Scientist: An arginine juts from a helix of our target, a DUF4242 domain-containing protein, in the site facing this antibody Fv.

Target: MTTQPFFMVYLENEKTPAFIHTTLDSAENEAKRLARIYKKKAFVLCSIKSFEINEFTISDCRPESDLPF

Starting Fv: VH: EVQLVQSGAEVKKPGESLKISCKGSGYDPRNSVIGWVRQMPGKGLEWMGIIHLYYSLTRYSPSFQGQVTISADKSITTAYLQWSSLKASDTAMYYCARHKAPEGFDYWGQGTLVTVSS VL: DIVMTQTPLSSPVTLGQPASISCRSSQSLEDSDGEQLLSWLQQRPGQPPRLLIYDASNRFSGVPDRFSGSGAGTDFTLKISRVEAEDVGVYYCMQDKEVPFTFGGGTKVEIK

The predicted pose of the binder on its target:
């Protein structure tokens, strides 16, 4: 799939990540900032896989009027 | 557009408590840190402390540690600066500003003038 | 604490002439990636500060190109290529590399 990764910053021993970064650079900048300010390890997390369920695909397989019979 | 709107000017007497606010709009509070800066009359800028709106984590300048309380209500994107007992030396302009990587303090509130006098 | 020292304290300038403001830090403001965690703020009379330059040299959105920043490590400079009347005010450098964040003492730019 061509889905682009997204990134999040996890600050050690804190709440789950909440903000989505669309670039690695953005996430790294935030992680470095939080680590400097709060003196805690900050992890950059990257999306690896996603799973989703699609709605039904409907295929009309009815024969045209010229079916042999 | 990012905006920080601070509560109005305050005239207080020594010993009174005070809580001033900084309401943000136009940005995601989950990636935002709000700082408080004091400017005494005719003086420069002094960083007082900072709070992350999502984590509610604070850091204080040593000069202000124990002198003020910084808090937040992330549900309304608002940070607060609070004194339990004001002193005349607390007379100053107080600014809030958003801190963001990599820009730093990119957007500032209009300021809240606090006057403490007998 | 990182001490920020600005010079000059006051810079009277003729309209249309350049101005140059120096900021020195007691410790390097360079991060591990070579970025300079130094910003420049402008405070016009009676107004809140506003961001001009971040990472020592990047102009913030909406800042005229007559403002430029340079420097690295411990020595930084803000330049105004042609001072306009609206540029009157006090300019501050600030570091956000380490808590406590610290400001320079300010440089007043005024029209001569």
């Amino acid at each position: 799939m061509t889905t682009q990764p997204f990134f999040m910053v996890y600050l050690e021993n804190e709440k789950t990540p909440a903000f989505i970064h669309t670039t690695l650079d953005s996430a790294e900048n935030e992680a470095k900032r939080l680590a400097r300010i709060y003196k805690k390890k900050a992890f950059v997390l990257c999306s690896i896989k996603s799973f989703e369920i699609n709605e039904f695909t409907i295929s009309d397989c009815r024969p045209e009027s010229d079916l042999p019979f | 557009e990012v905006q920080l709107v601070q509560s109005g000017a305050e005239v207080k007497k020594p010993g009174e408590s005070l809580k001033i606010s900084c309401k943000g709009s136009g940005y995601d509070p989950r990636n935002s840190v709000i700082g408080w800066v004091r400017q005494m009359p005719g003086k420069g800028l002094e960083w007082m402390g900072i709070i992350h709106l999502y984590y509610s984590l604070t850091r204080y300048s040593p000069s202000f540690q124990g002198q003020v309380t910084i808090s937040a209500d992330k549900s309304i994107t608002t940070a607060y600066l609070q004194w339990s007992s004001l002193k005349a030396s607390d007379t100053a302009m107080y600014y809030c500003a958003r801190h963001k990587a990599p820009e730093g303090f990119d957007y500032w509130g209009q300021g809240t003038l606090v006057t403490v006098s007998s | 604490d990182i001490v920020m020292t600005q010079t000059p304290l006051s810079s009277p300038v003729t309209l249309g002439q350049p101005a140059s403001i120096s900021c020195r830090s007691s410790q390097s403001l360079e991060d591990s990636d070579g970025e300079q965690l130094l910003s420049w703020l402008q405070q016009r009379p009676g107004q809140p500060p506003r961001l001009l330059i971040y990472d020592a040299s990047n102009r913030f959105s909406g800042v005229p190109d007559r403002f430029s920043g340079s420097g690295a490590g411990t020595d930084f400079t803000l330049k105004i290529s042609r001072v306009e009347a609206e540029d009157v005010g006090v300019y501050y450098c600030m570091q956000d590399k380490e808590v406590p964040f610290t400001f320079g003492g300010g440089t007043k730019v005024e029209i001569k």

Colleague: All structures here are computed, and every verdict on binding is a prediction, not a measurement. Numbering runs sequentially along each chain. Binder residues carry VH or VL; the rest are the target's.

Scientist: The first step is VH N31D/A101G. VH N31 rests on F19, and VH A101 on N29 and R33. Is the interaction likely to be reinforced?

Colleague: No, likely left as is, so the starting Fv remains the working design. The aspartate keeps F19 and adds a backbone hydrogen bond with R33, which the glycine only grazes. R36 trades its salt bridge to VL D31 for a backbone hydrogen bond with VL D96. Gains and losses may cancel.

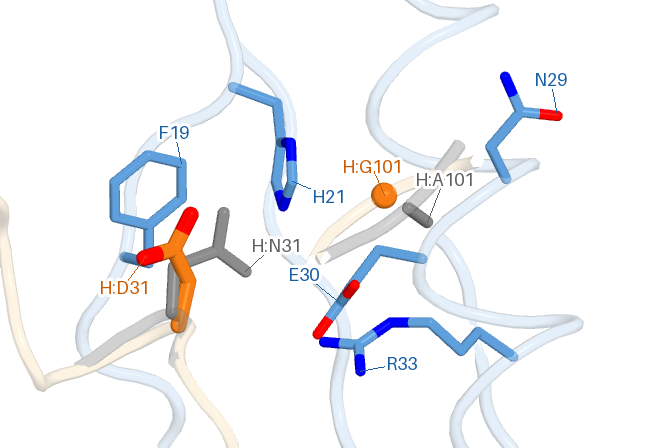
VH N31D/A101G near F19, N29 and R33, with old side chains gray, new ones orange and target residues blue. Here and below, any dashes link polar atoms that lie close in one sampled model; the description keeps to bonds found in a majority of the models.

Scientist: VH R59 lies against I37 and Y38 and hydrogen-bonds to the I37 backbone, while VL D31 forms salt bridges with K32 and R36. Would you expect VH R59Y/VL D31G to loosen the hold?

Colleague: No, the predicted hold is unchanged, and neither is kept. Both new residues make only faint contact, but VL E35 takes over the salt bridges, which probably compensates.

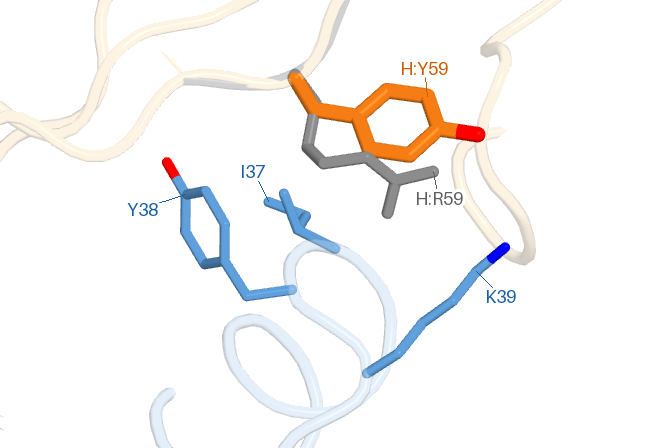
VH R59Y beside I37, Y38 and K39.

Scientist: VH T58 skims Y38, and VH H99 leans on R33 with a backbone hydrogen bond. Is VH T58G/H99T a gain or a loss, in your view?

Colleague: Seemingly a wash in the model, so we keep neither. The glycine still skims Y38. The threonine touches and hydrogen-bonds to R33, so a smaller polar residue apparently serves here.

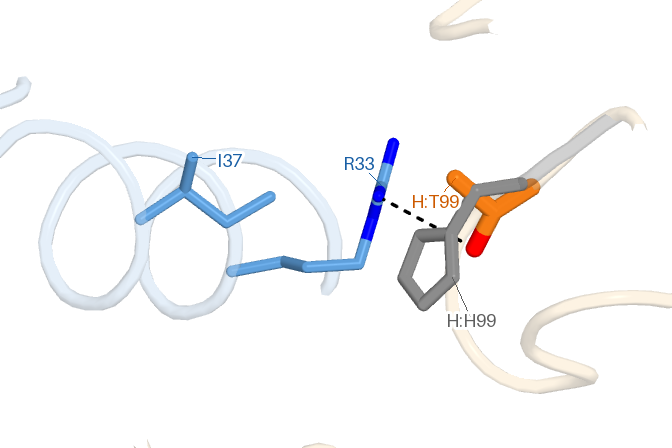
VH H99T with R33 and I37.

Scientist: VH Y55 covers L11, E14 and K15, and VL V99 meets I37. Is VH Y55L/VL V99I likely to reinforce binding?

Colleague: No, it is predicted to stay level, and the working design stands. The isoleucine still meets I37, while the leucine hardly reaches the tyrosine's partners, suggesting that the ring is dispensable.

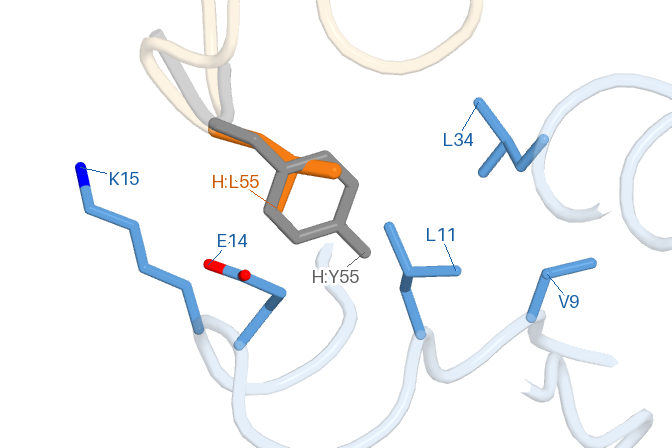
VH Y55L among L11, E14 and K15.

Scientist: VH I50, in CDR-H2, also presses on I37. Would you expect VH I50N to loosen the hold?

Colleague: No, the modelled hold is about the same, and it is not adopted. The asparagine largely lets go of I37, while VH N31 gains a backbone hydrogen bond with R33. Other side chains around I37 may cushion the loss.

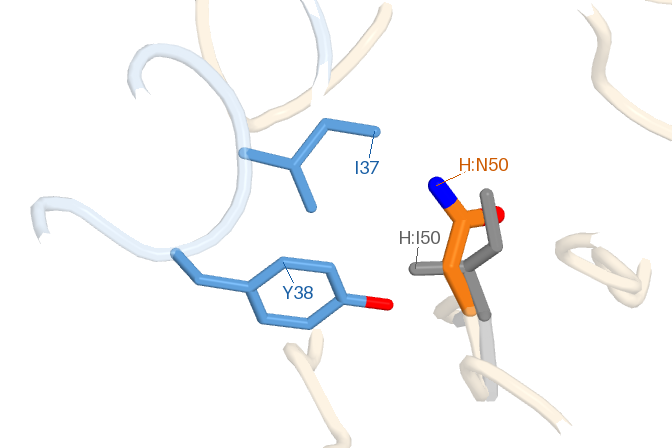
VH I50N next to I37 and Y38.

Scientist: VH H52 sits against Y38 with a backbone hydrogen bond, and VH T58 just brushes it. Is VH H52W/T58W a gain or a loss?

Colleague: A predicted loss, so both are dropped. No reliable pose emerges to explain it. The bulky rings may crowd Y38, though neither can be blamed alone.

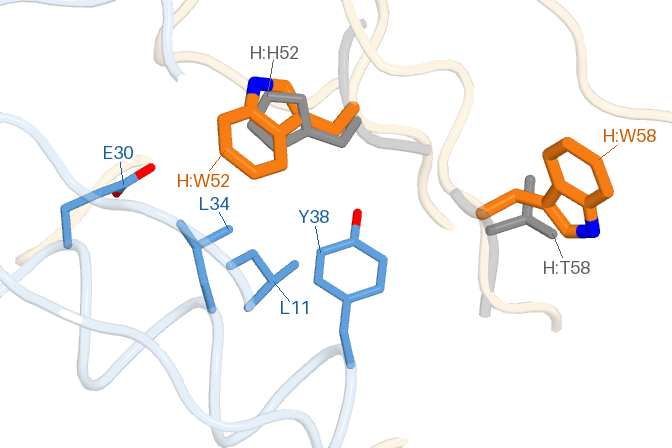
VH H52W/T58W with L11, L34 and Y38.

Scientist: VH D28 touches F19. VH Y54 lies on K15 and A18, with backbone hydrogen bonds involving K15 and T16. Is VH D28T/Y54L likely to reinforce the interaction?

Colleague: No, the prediction is that it is undermined, and we set it aside. The binder's placement becomes uncertain. Its grip on this target loop may suffer from either substitution.

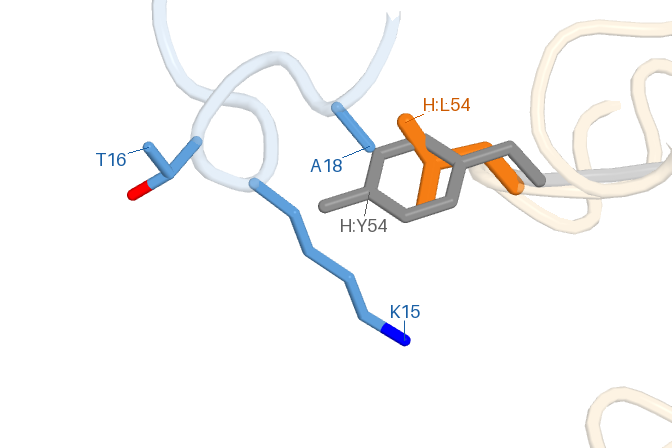
VH Y54L beside K15, T16 and A18.

Scientist: VL S32 has no steady target contact, and VL K97 only grazes R36. Would you expect VL S32D/K97Y to loosen the hold?

Colleague: No, it is predicted to tighten it, and this becomes the working design. The tyrosine lies against R36 with a backbone hydrogen bond, although VL D31 loses its bridge there. The new aspartate finds no steady partner. Both substitutions make the binder less positive, which plausibly suits a helix bearing K32, R33 and R36, but their shares cannot be separated.

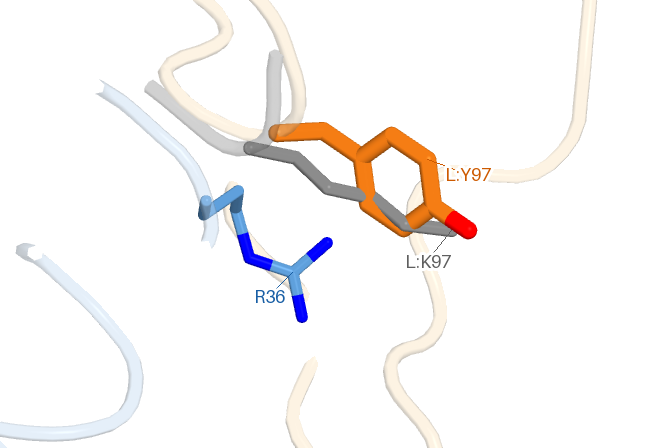
VL K97Y with R36.

Scientist: Now VH A101E/VL V99H, where the alanine touches N29 and R33 and the valine touches I37. A gain or a loss?

Colleague: A large predicted loss, so neither is retained. Without a trustworthy pose I can only guess: glutamate may be too large or be repelled by E30, and histidine may be too polar for I37.

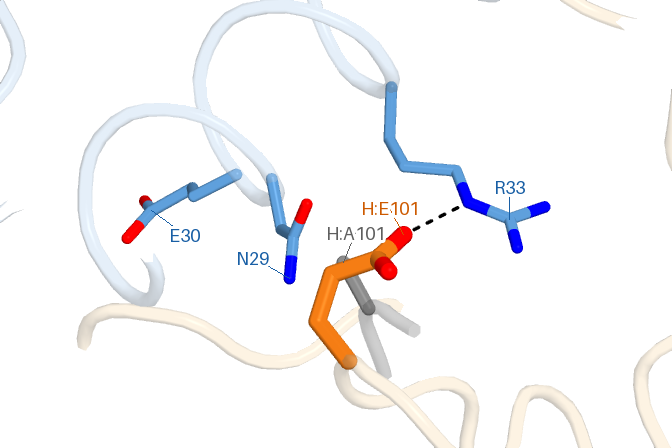
VH A101E near N29, E30 and R33.

Scientist: VH Y55 lies over L11, E14 and K15, and VL F101 against I37. Is VH Y55D/VL F101W likely to reinforce binding?

Colleague: No, the model has it undermined, and the working design stays. The tryptophan preserves contact with I37. The aspartate touches K15 but sits near the negative E14; VH Y54 loses its bond with K15, and VH N31 a contact with E30. Since leucine is tolerated at VH 55, charge repulsion is a reasonable suspect.

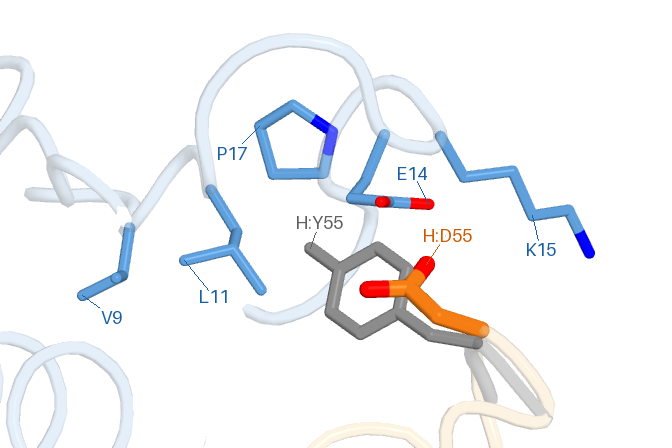
VH Y55D among L11, E14 and K15.

Scientist: VH I50 meets I37, and VH A101 meets N29 and R33. Would you expect VH I50R/A101W to loosen the hold?

Colleague: Yes, the predicted hold loosens greatly, and both are discarded. There is no dependable pose. Arginine brings positive charge toward a positive helix, and tryptophan may not fit where alanine does; either could be responsible.

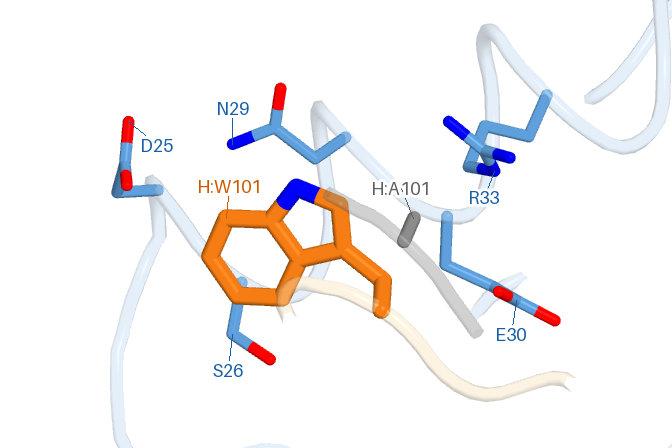
VH A101W with S26, N29, E30 and R33.

Scientist: VH K100, in CDR-H3, hardly reaches R33, while VL F101 rests on I37. Is VH K100T/VL F101W a gain or a loss?

Colleague: A predicted gain, and both join the working design. The threonine still only skims R33, and the tryptophan covers I37 as VH R59 and VL V99 stop pressing on it. VH N31 gains a backbone hydrogen bond with R33. Less positive charge near R33 and a broader ring on I37 could each help.

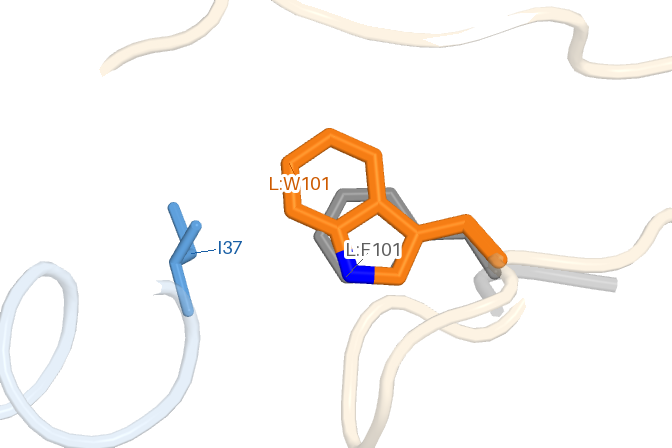
VL F101W beside I37.

Scientist: VH V33, in CDR-H1, lies against the target's R33. Is the interaction likely to be reinforced by VH V33D?

Colleague: Yes, it is predicted to be reinforced, and we carry it forward. The aspartate forms a salt bridge with R33, and both touches and hydrogen-bonds to Y38. VH R59 settles back on I37 and VL D31 bridges R36 again, while VH N31 loses its R33 bond and VL Y97 eases off R36. The likely benefit is a charged partner for the arginine, which valine cannot supply.

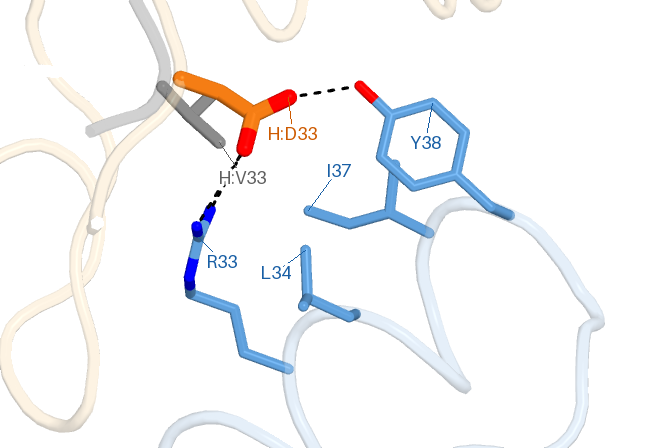
VH V33D with target R33, I37 and Y38.

Scientist: VH R30 touches A18 and hydrogen-bonds to its backbone, and VH H52 holds Y38. Would you expect VH R30I/H52A to loosen the hold?

Colleague: Yes, it loosens in the model, so neither stays. The isoleucine touches A18 without the bond, while the alanine keeps the Y38 contacts. VH L57 loses its backbone bond with Y38, and VH Y55 leaves K15. New contacts with E30, L34 and K40 apparently fail to repay the lost hydrogen bonds.

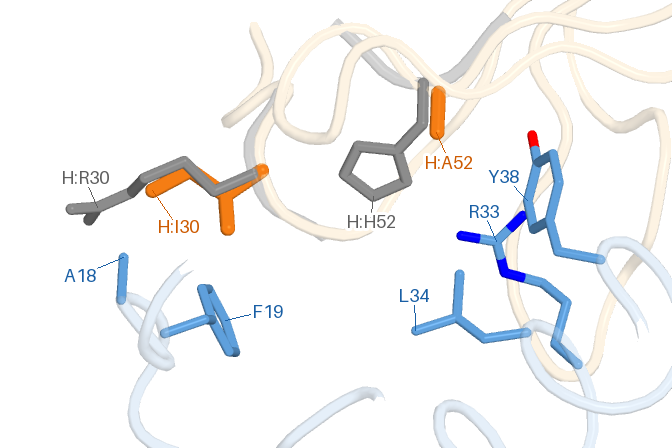
VH R30I/H52A near A18, F19 and Y38.

Scientist: VH D33 pairs with target R33 and bonds to Y38. Is VH D33Q a gain or a loss, in your view?

Colleague: A large predicted loss, so aspartate remains. Glutamine touches and hydrogen-bonds to both residues but cannot form the salt bridge. VL D31 also loses its R36 bridge as VL Y97 moves back against R36. This lone substitution suggests that hydrogen bonds cannot replace the charge, though extra length may matter too.

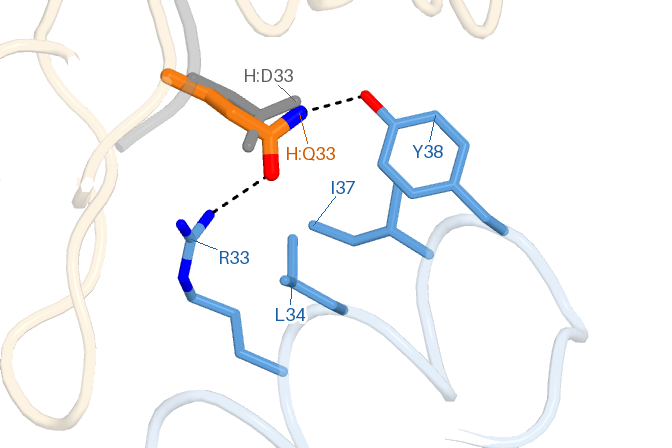
VH D33Q with target R33, I37 and Y38.

Scientist: VH R59 lies along I37 and Y38 and bonds to the I37 backbone. Is VH R59M likely to reinforce binding?

Colleague: No, predicted binding is left as is, and so is the working design. Methionine lies on both residues without the hydrogen bond, so that bond and the charge seem to add little overall.

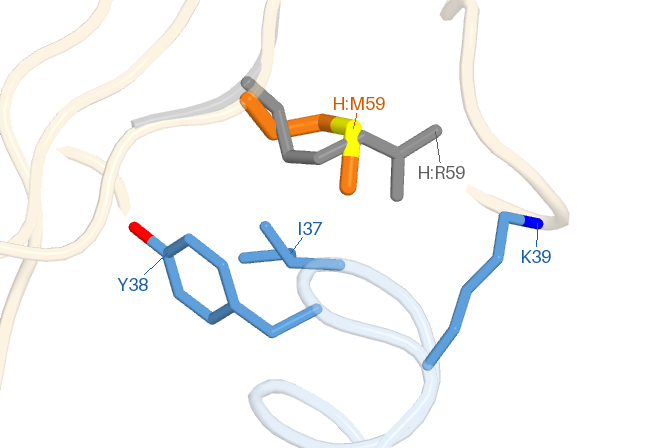
VH R59M beside I37, Y38 and K39.

Scientist: VH N31 rests on F19, and VH I51 just brushes Y38. Would you expect VH N31A/I51Y to loosen the hold?

Colleague: No, the computed hold is unchanged, and neither is taken up. Alanine still meets F19 and tyrosine scarcely reaches Y38, so these contacts appear undemanding.

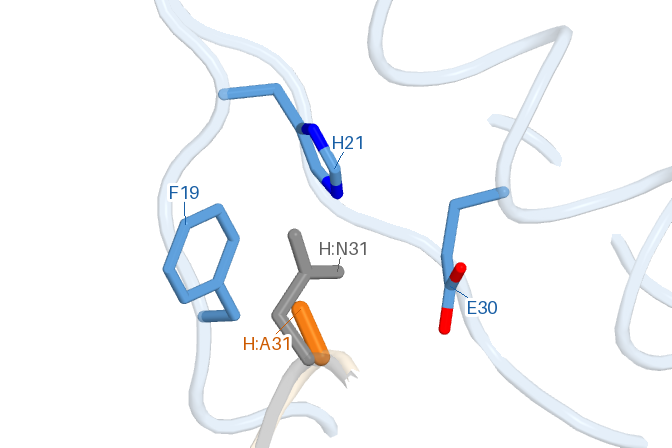
VH N31A near F19, H21 and E30.

Scientist: VH Y55 covers L11, E14 and K15, while VL Y97 now only grazes R36. Is VH Y55L/VL Y97L a gain or a loss?

Colleague: Seemingly neither in the prediction, so both tyrosines stay. VL L97 still grazes R36, and VH L55 shifts to P17 and L34. VH Y54 loses much of its loop contact, but VH R30 and VH H52 reach P17, and VH R30 also meets F19, perhaps compensating.

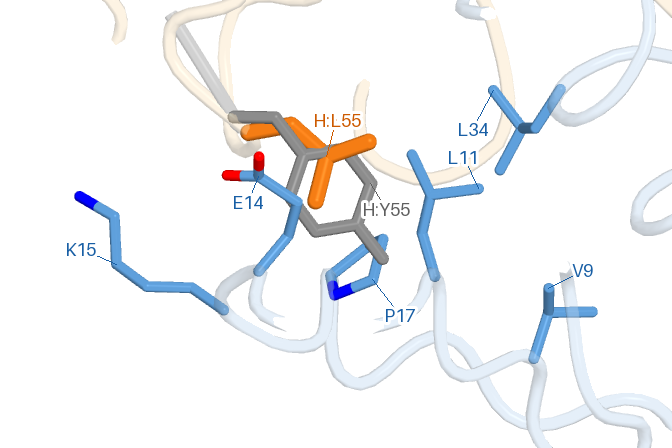
VH Y55L with L11, E14, K15, P17 and L34.

Scientist: Which design comes out best overall?

Colleague: The one carrying VH V33D/K100T and VL S32D/K97Y/F101W. It is predicted to bind far better than the start, with moderate confidence in the modelled interface.

Its sequence: VH: EVQLVQSGAEVKKPGESLKISCKGSGYDPRNSDIGWVRQMPGKGLEWMGIIHLYYSLTRYSPSFQGQVTISADKSITTAYLQWSSLKASDTAMYYCARHTAPEGFDYWGQGTLVTVSS VL: DIVMTQTPLSSPVTLGQPASISCRSSQSLEDDDGEQLLSWLQQRPGQPPRLLIYDASNRFSGVPDRFSGSGAGTDFTLKISRVEAEDVGVYYCMQDYEVPWTFGGGTKVEIK

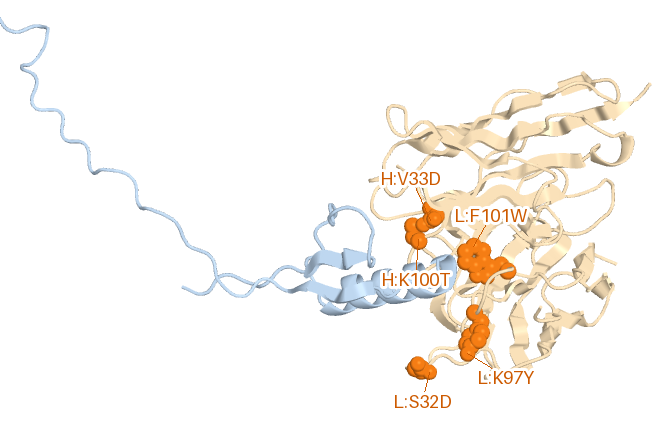
The whole final complex, with the target pale blue, the binder pale orange and side chains that differ from the start as orange spheres.

Scientist: So what does this target want from a binder?

Colleague: Most clearly, the predictions favor aspartate at VH 33, pairing with target R33 and bonding to Y38. They favor acidic CDR-L1 residues facing K32 and R36, and nonpolar cover for I37, such as tryptophan at VL 101. Uncharged residues at VH 100 and VL 97 also look preferable, though these and the tryptophan are supported only by paired substitutions.

With the same caution, they favor keeping VH R30 and VH Y54 along the loop from K15 to A18, VH H52 against Y38, and a small residue at VH 101. VH 31 and VH 59 are more forgiving. They argue against bulky rings at VH 52 and VH 58, arginine at VH 50, histidine at VL 99, and acids at VH 55 or VH 101. Negative charge seems to help most where it meets a positive partner, away from the target's own acids.